The starting design was a 93-residue helical minibinder against an R3H domain-containing protein from Acidobacteriota, possibly just one domain of that protein. All the structures and binding outcomes here came from computation, with no experimental measurements behind them.

Target sequence: MRKASLSLDQVPEAVGRWCSHLGLQVTTATVPSGDEELFPNRIVIDGPDAHWLAANKGMALDALQFLVHEAQGEREEHRQAYLDVQSFRLFRMKEIVAMAQFAAEKARSLGSYTFASLSPRERRWVHLVLAREPGFTTESEGTGTFKALKVSRV

Starting binder sequence: LSFSWLLDQEYDDPAALFQAASVAVGLADLARRKISDDGDDDDDDDDDEELIEEIRELLEGLLEIMDEKKDEVDDDEEYETKKEEAESALEKL

Modelled complex:
């Protein structure tokens, strides 16, 4: 109706309310990732029950992430907040950055490098890291959510 | 408040419907694990039952929407996979 989207500053409270509805005792806070291009507006969920969100490879955290973005609106520019628990997304981001730097080295020396299977978020992170310097292209290969990503020297 | 607003969405793109189904499966997994860990706390049992029923209704509603839109889905394998995941989550509740 009139309240069509969740603003960025309302996200921590909204996430906390959803967690409380799920029976989870948690706190929420904005804690910057250190790389706002890759991981903007990082919202950390903490507290005695936060570990439940990390269970089963973060299945419930991913569900909450989707709910936040749907509540923020239909379009990409409205989807500005990203959730984290136990820093596992932050650590994964750092791994992907290191892997992208390795792929760049291999593409420079061998012409290309291919990641076998990356999520859409991981593919975007690789693309953004490589775009920080000229001379590379990236291309997703395959179908479905998890796709190969080929990094090529131009 | 509640997750029932996912049932009010227009799912013109099957990908959005499949994502909503995956969300419901994830919420079901969390609820099942959390309630199993709480054990013998009698005061929480009514709240747990209300949460489970809310998630059950969400899964059932999304499965109905998926059935209604079956002919609009091009990827039969993805449809059947998501349907099986939602049905399995519902059965485990």
């Amino acid at each position: 109706m009139r309240k069509a989207s969740l603003s960025l500053d309302q996200v921590p409270e909204a996430v906390g309310r959803w967690c409380s509805h799920l029976g989870l005792q948690v706190t929420t806070a904005t804690v910057p990732s250190g790389d706002e291009e890759l991981f903007p507006n990082r919202i950390v969920i903490d507290g005695p029950d936060a570990h439940w969100l990390a269970a089963n490879k973060g299945m419930a955290l991913d569900a909450l992430q989707f709910l936040v973005h749907e509540a923020q609106g239909e379009r990409e520019e409205h989807r500005q907040a990203y959730l984290d628990v136990q820093s596992f997304r932050l650590f994964r981001m750092k791994e992907i950055v290191a892997m992208a730097q390795f792929a760049a080295e291999k593409a420079r020396s061998l012409g290309s490098y291919t990641f076998a299977s990356l999520s859409p978020r991981e593919r975007r992170w690789v693309h953004l890291v490589l775009a920080r310097e000229p001379g590379f292209t990236t291309e997703s290969e395959g179908t479905g959510t998890f796709k190969a990503l080929k990094v090529s020297r131009v | 408040l509640s997750f029932s607003w996912l049932l009010d969405q227009e799912y013109d793109d099957p990908a959005a419907l499949f994502q909503a189904a995956s969300v419901a499966v994830g919420l079901a997994d969390l609820a099942r694990r959390k309630i199993s860990d709480d054990g013998d706390d009698d005061d929480d049992d009514d709240d747990d039952e209300e949460l489970i029923e809310e998630i059950r209704e969400l899964l059932e509603g999304l499965l109905e929407i998926m059935d209604e839109k079956k002919d609009e889905v091009d990827d039969d394998e993805e449809y059947e996979t998501k349907k099986e995941e939602a049905e399995s989550a519902l059965e485990k509740l």

The binder lay against the target with three of its helices. On helix 1, F3, W5 and L6 gathered around the target's L67, with F3 also reaching H21 and L22. Helix 2 ran from the target's F66 and A63, met by Q19, V23 and L27, to its W52, met by L30, R33, K34 and D37. From helix 3, L51 rested on the target's L22 and E54 hydrogen bonded to its H21. Edited positions below always belong to the binder.

The first step combined L to N at position 30, K to R at position 34 and E to S at position 84. L30 had sat among the target's L22, L24, W52 and A60. K34 had touched the target's G23, L24 and W52 and hydrogen bonded to the G23 backbone, while E84 had no consistent contact. Predicted affinity fell sharply, and the variant could not be placed reliably on the target. A polar amide in a greasy pocket was a plausible cause, though the three edits were not separated.

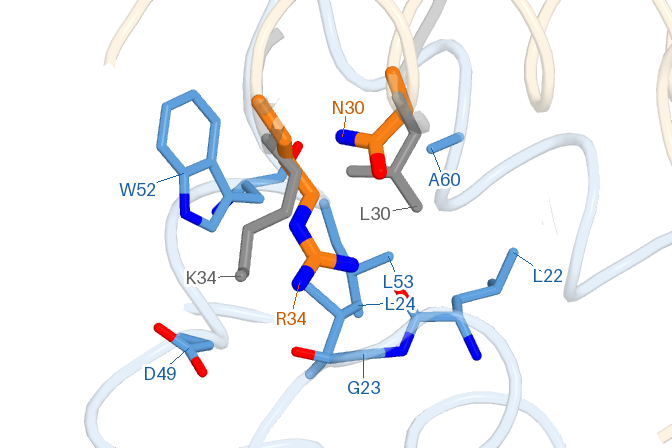
L to N at position 30 and K to R at position 34, overlaid on the earlier pose near the target's L22, L24, W52 and A60, with old side chains gray, new ones orange and target residues blue. In every panel, a dashed line is a polar contact in that particular model; only those that persist from model to model count as bonds in the text.

Next came L to D at position 1, where the leucine had made a backbone hydrogen bond to the target's H21. This was predicted to be strongly beneficial, and it became the running best. D1 held no consistent target contact in this model, so the contacts did not explain the gain.

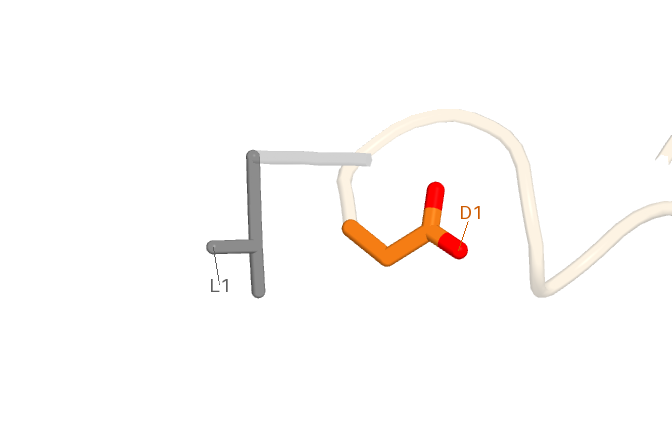
L to D at position 1, with the old binder overlaid on the new pose and no target residue near enough to draw.

On that background, K to R at position 34 was tried alone, replacing the lysine that met the target's G23, L24 and W52. Predicted affinity rose, and the edit was kept. R34 still lay against G23 and W52 but now hydrogen bonded to the target's L22 backbone, while the binder's L30 traded contact with L22 for L53. The guanidinium group probably suited the exposed backbone of this target loop. The result also made R34 an unlikely culprit in the first step.

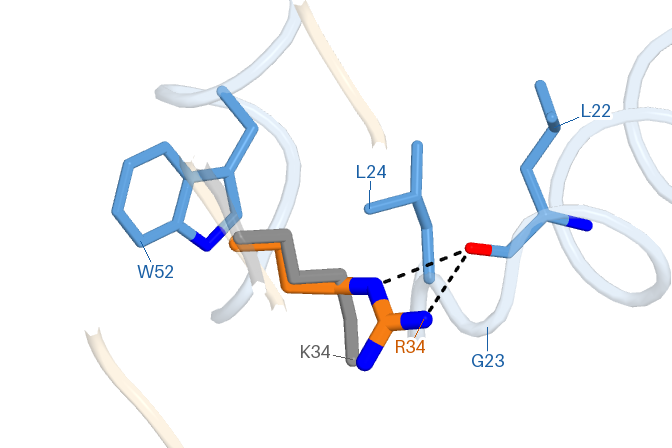
K to R at position 34, beside the target's L22, G23, L24 and W52.

The following step made three edits: E to A at position 10, F to L at position 18 and Q to A at position 19. Only Q19 had a regular partner, the target's F66. The variant was far inferior by the score and was dropped. A19 still touched F66, and the binder's R33 picked up the target's N56, so the contacts offered little explanation. Alanine may have covered F66 less well, or losing F18 may have disturbed the binder's own packing.

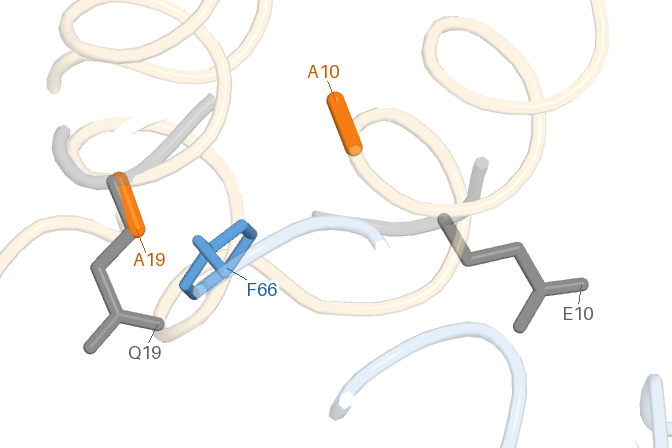
Q to A at position 19 and E to A at position 10, shown with the target's F66.

F to P at position 3 replaced a ring that, in the running best, touched the target's W18, H21, L22 and L67. It was predicted to impair binding severely and was discarded. P3 reached only H21. Proline likely left this hydrophobic hollow unfilled, and its constrained backbone may also have altered the start of helix 1.

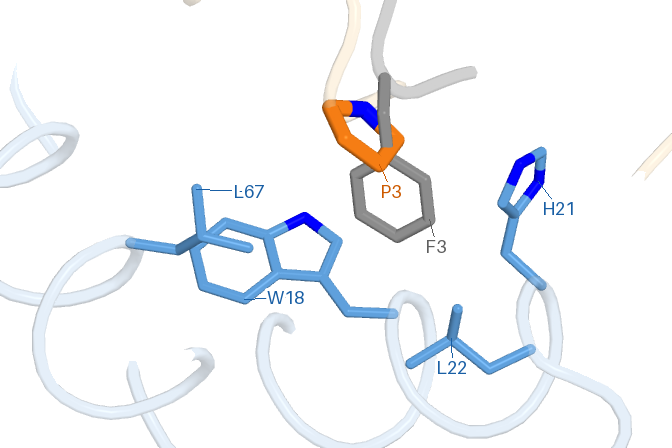
F to P at position 3, among the target's W18, H21, L22 and L67.

Another step joined S to Y at position 2, F to L at position 3 and R to L at position 33. S2 had grazed the target's H21, F3 had occupied the hollow just described, and R33 had lain on the target's W52. Predicted affinity fell a long way, leaving the running best in place. No trustworthy pose emerged, so there were no new contacts to read. The loss fitted a need for the aromatic ring at position 3, but either of the other edits could have contributed.

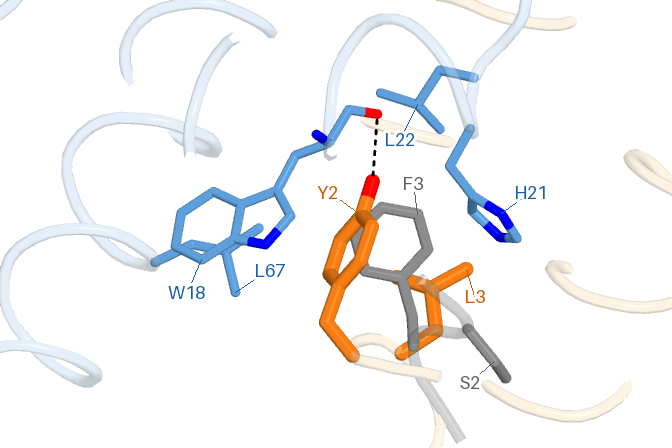
F to L at position 3 and S to Y at position 2, with the target's W18, H21, L22 and L67.

D to E at position 29 added one methylene to a residue resting on the target's M59. The edit was predicted to be highly deleterious and was not kept. E29 only brushed the target's N56 and M59. Since the charge was unchanged, the shorter side chain probably fitted better, although the contact change seemed small for such a loss.

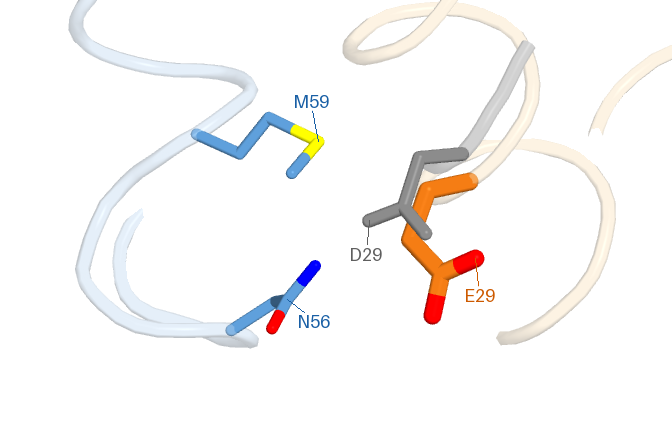
D to E at position 29, near the target's N56 and M59.

Then D to N at position 8 and Q to K at position 9 were combined with R to L at position 33. D8 had skimmed the target's M1, Q9 its M1 and R2, and R33 had leaned on its W52. This variant was inferior by the score and was set aside. Yet L33 kept W52, K9 formed a salt bridge with the target's E70, and the binder's W5, D29 and L30 gained contacts with E70, N56 and L22, respectively. The contacts did not account for the decline, and they showed that an extra salt bridge was no guarantee of a better prediction.

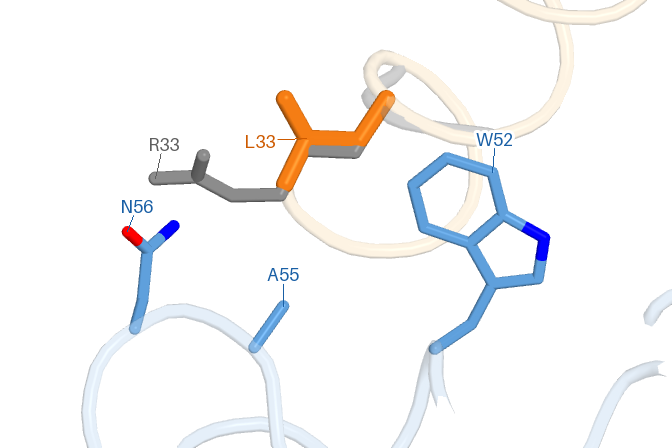
R to L at position 33, beside the target's W52, A55 and N56.

The next step brought L to V at position 6, Q to Y at position 9 and V to W at position 25. L6 had packed against the target's L67, while Q9 lightly touched its M1 and R2, and V25 its M59. Together the edits were predicted to impair binding greatly, and none was retained. The binder's W5 gained the target's E70, but V6 hardly reached L67, and Y9 and W25 made only glancing contact with E70 and M59. Valine may have been too short, with the two new rings offering little in return.

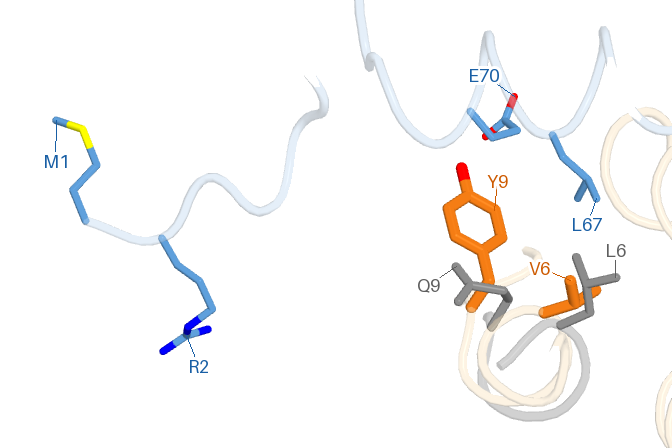
Q to Y at position 9 and L to V at position 6, with the target's M1, R2, L67 and E70.

L to I at position 6, V to A at position 23 and L to M at position 30 followed. On the target, L6 had touched L67, V23 had touched A63, F66 and L67, and L30 had touched L24, W52, L53 and A60. Predicted affinity rose, making this the running best. I6 held L67, A23 kept A63 and F66, and M30 regained L22 while giving up L53. The binder's W5 also gained the target's W18 and E70, and its A20 gained F66. A smaller residue at 23 and a flexible one at 30 may have let the helices settle more snugly, but no single edit could be credited.

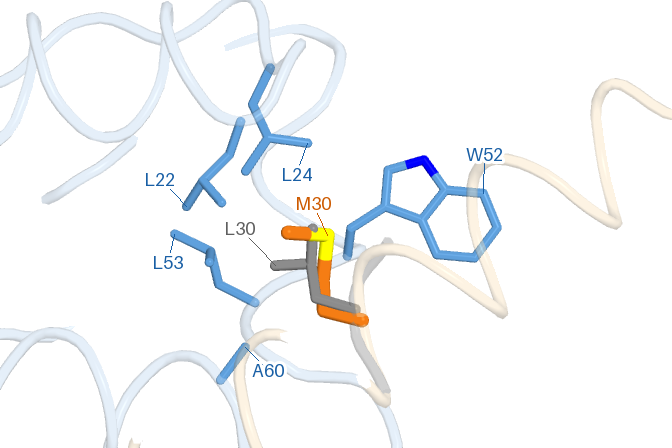
L to M at position 30, among the target's L22, L24, W52, L53 and A60.

R to K at position 33 changed a side chain that now lay against the target's W52 and N56. It was predicted to be neutral, and arginine stayed. K33 touched both residues only faintly, suggesting that close packing there was not essential when a long, positive side chain remained.

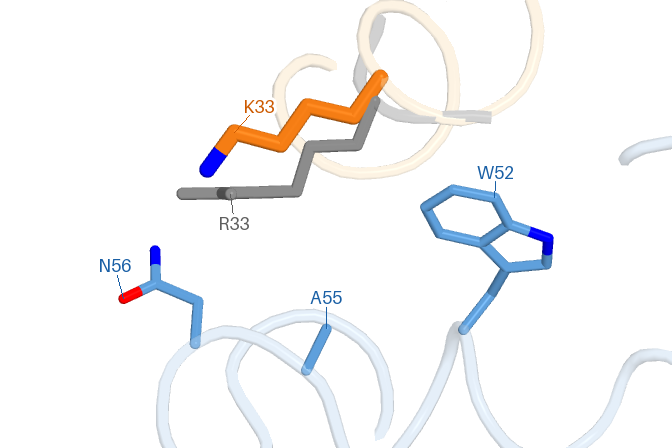
R to K at position 33, near the target's W52, A55 and N56.

A to R at position 23 replaced the methyl group facing the target's A63 and F66. Predicted affinity fell, and the edit was rejected. R23 kept both contacts and added the target's D62, but the binder's W5 lost the target's W18. The bulky side chain likely crowded a close approach between helices.

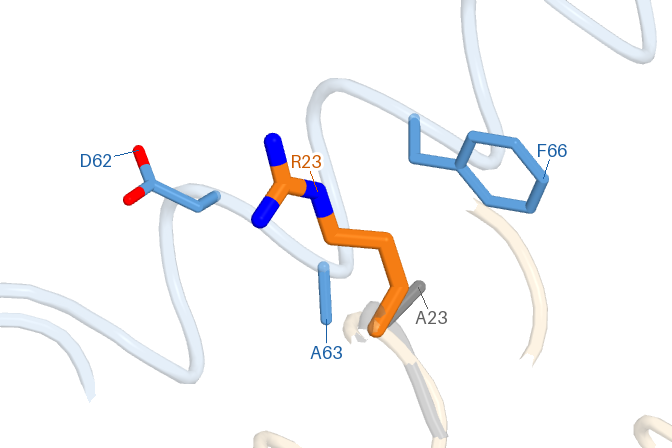
A to R at position 23, with the target's D62, A63 and F66.

At the same site, A to S at position 23 again altered the contact with the target's A63 and F66. Predicted affinity held about level, so alanine remained. S23 touched the same pair. Taken with the arginine result, this suggested that small size mattered more than strict hydrophobicity.

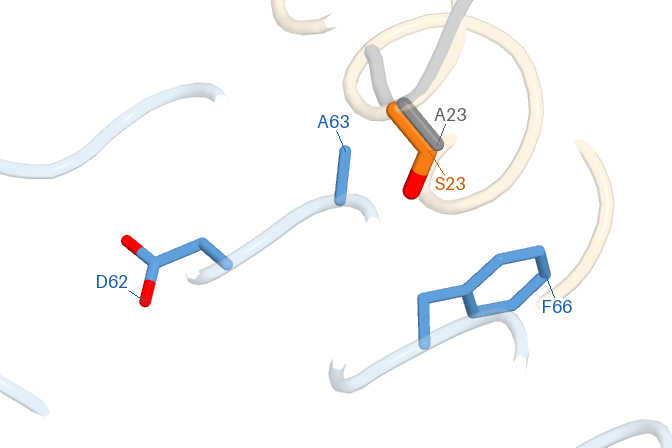
A to S at position 23, with the target's D62, A63 and F66.

D to E at position 1 lengthened a residue that, in the current running best, touched the target's R17 and H21 and formed a salt bridge with R17. The variant was about equal by the score, and D1 was retained. E1 merely grazed H21, without the bridge. A negative charge at this end may therefore have mattered more than any particular pairing.

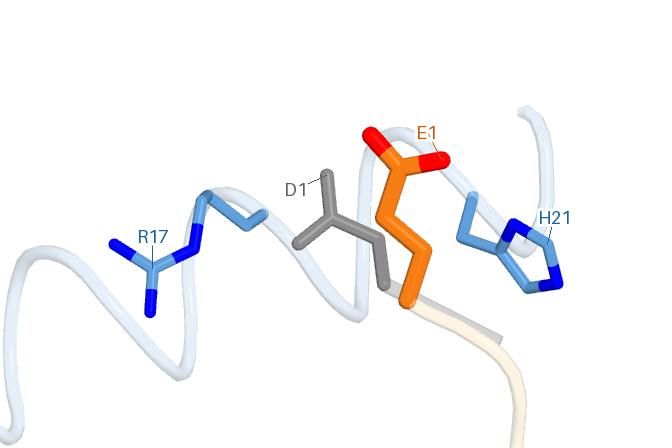
D to E at position 1, near the target's R17 and H21.

A further step combined S to V at position 2, M to F at position 30 and R to S at position 33. S2 had brushed the target's H21, M30 had filled the pocket of its L22, L24, W52 and A60, and R33 had met its W52 and N56. The combination was predicted to be strongly deleterious and was abandoned. F30 kept the same partners, but S33 scarcely reached W52. V2 moved onto the target's W18 and L67, while the binder's F3 lost W18 and its D1 lost H21 and the R17 salt bridge. New hydrogen bonds from the binder's Q9 and R34 to the target's R2 and G23 backbone did not compensate. Valine may have displaced the N-terminus, though a rigid ring at 30 or a short residue at 33 could also have hurt.

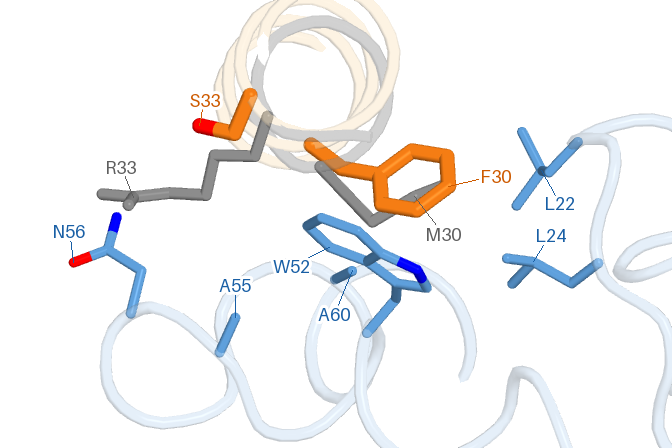
M to F at position 30 and R to S at position 33, around the target's L22, L24, W52, N56 and A60.

The best design overall carried D1, I6, A23, M30 and R34. It was far superior to the start by the score, and its interface was modelled with confidence.

Final binder sequence: DSFSWILDQEYDDPAALFQAASAAVGLADMARRRISDDGDDDDDDDDDEELIEEIRELLEGLLEIMDEKKDEVDDDEEYETKKEEAESALEKL

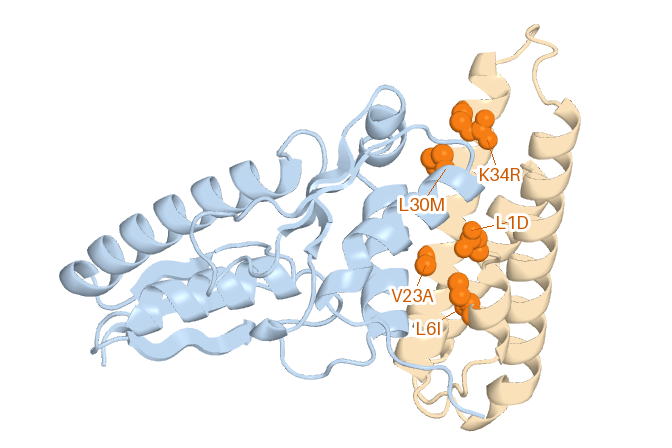
The final complex, with the target pale blue, the binder pale orange and side chains that differ from the start as orange spheres.

For this target, the predictions favored covering two hydrophobic patches. The one around the target's W18, L22 and L67 took phenylalanine at binder position 3, supported by W5 and leucine or isoleucine at 6. The pocket between the target's L22, L24, W52 and A60 took leucine or methionine at 30. Between the patches, position 23 did best with alanine or serine against the target's A63 and F66. Around the edges, the predictions favored an acidic residue at 1, aspartate at 29, arginine or lysine at 33, and arginine at 34 to reach the target's loop backbone.

The clearest things to avoid were proline at 3, arginine at 23 and glutamate at 29. Leucine at 3, valine at 6, alanine at 19, asparagine or phenylalanine at 30, and leucine or serine at 33 were also suspect, but each appeared only alongside other edits.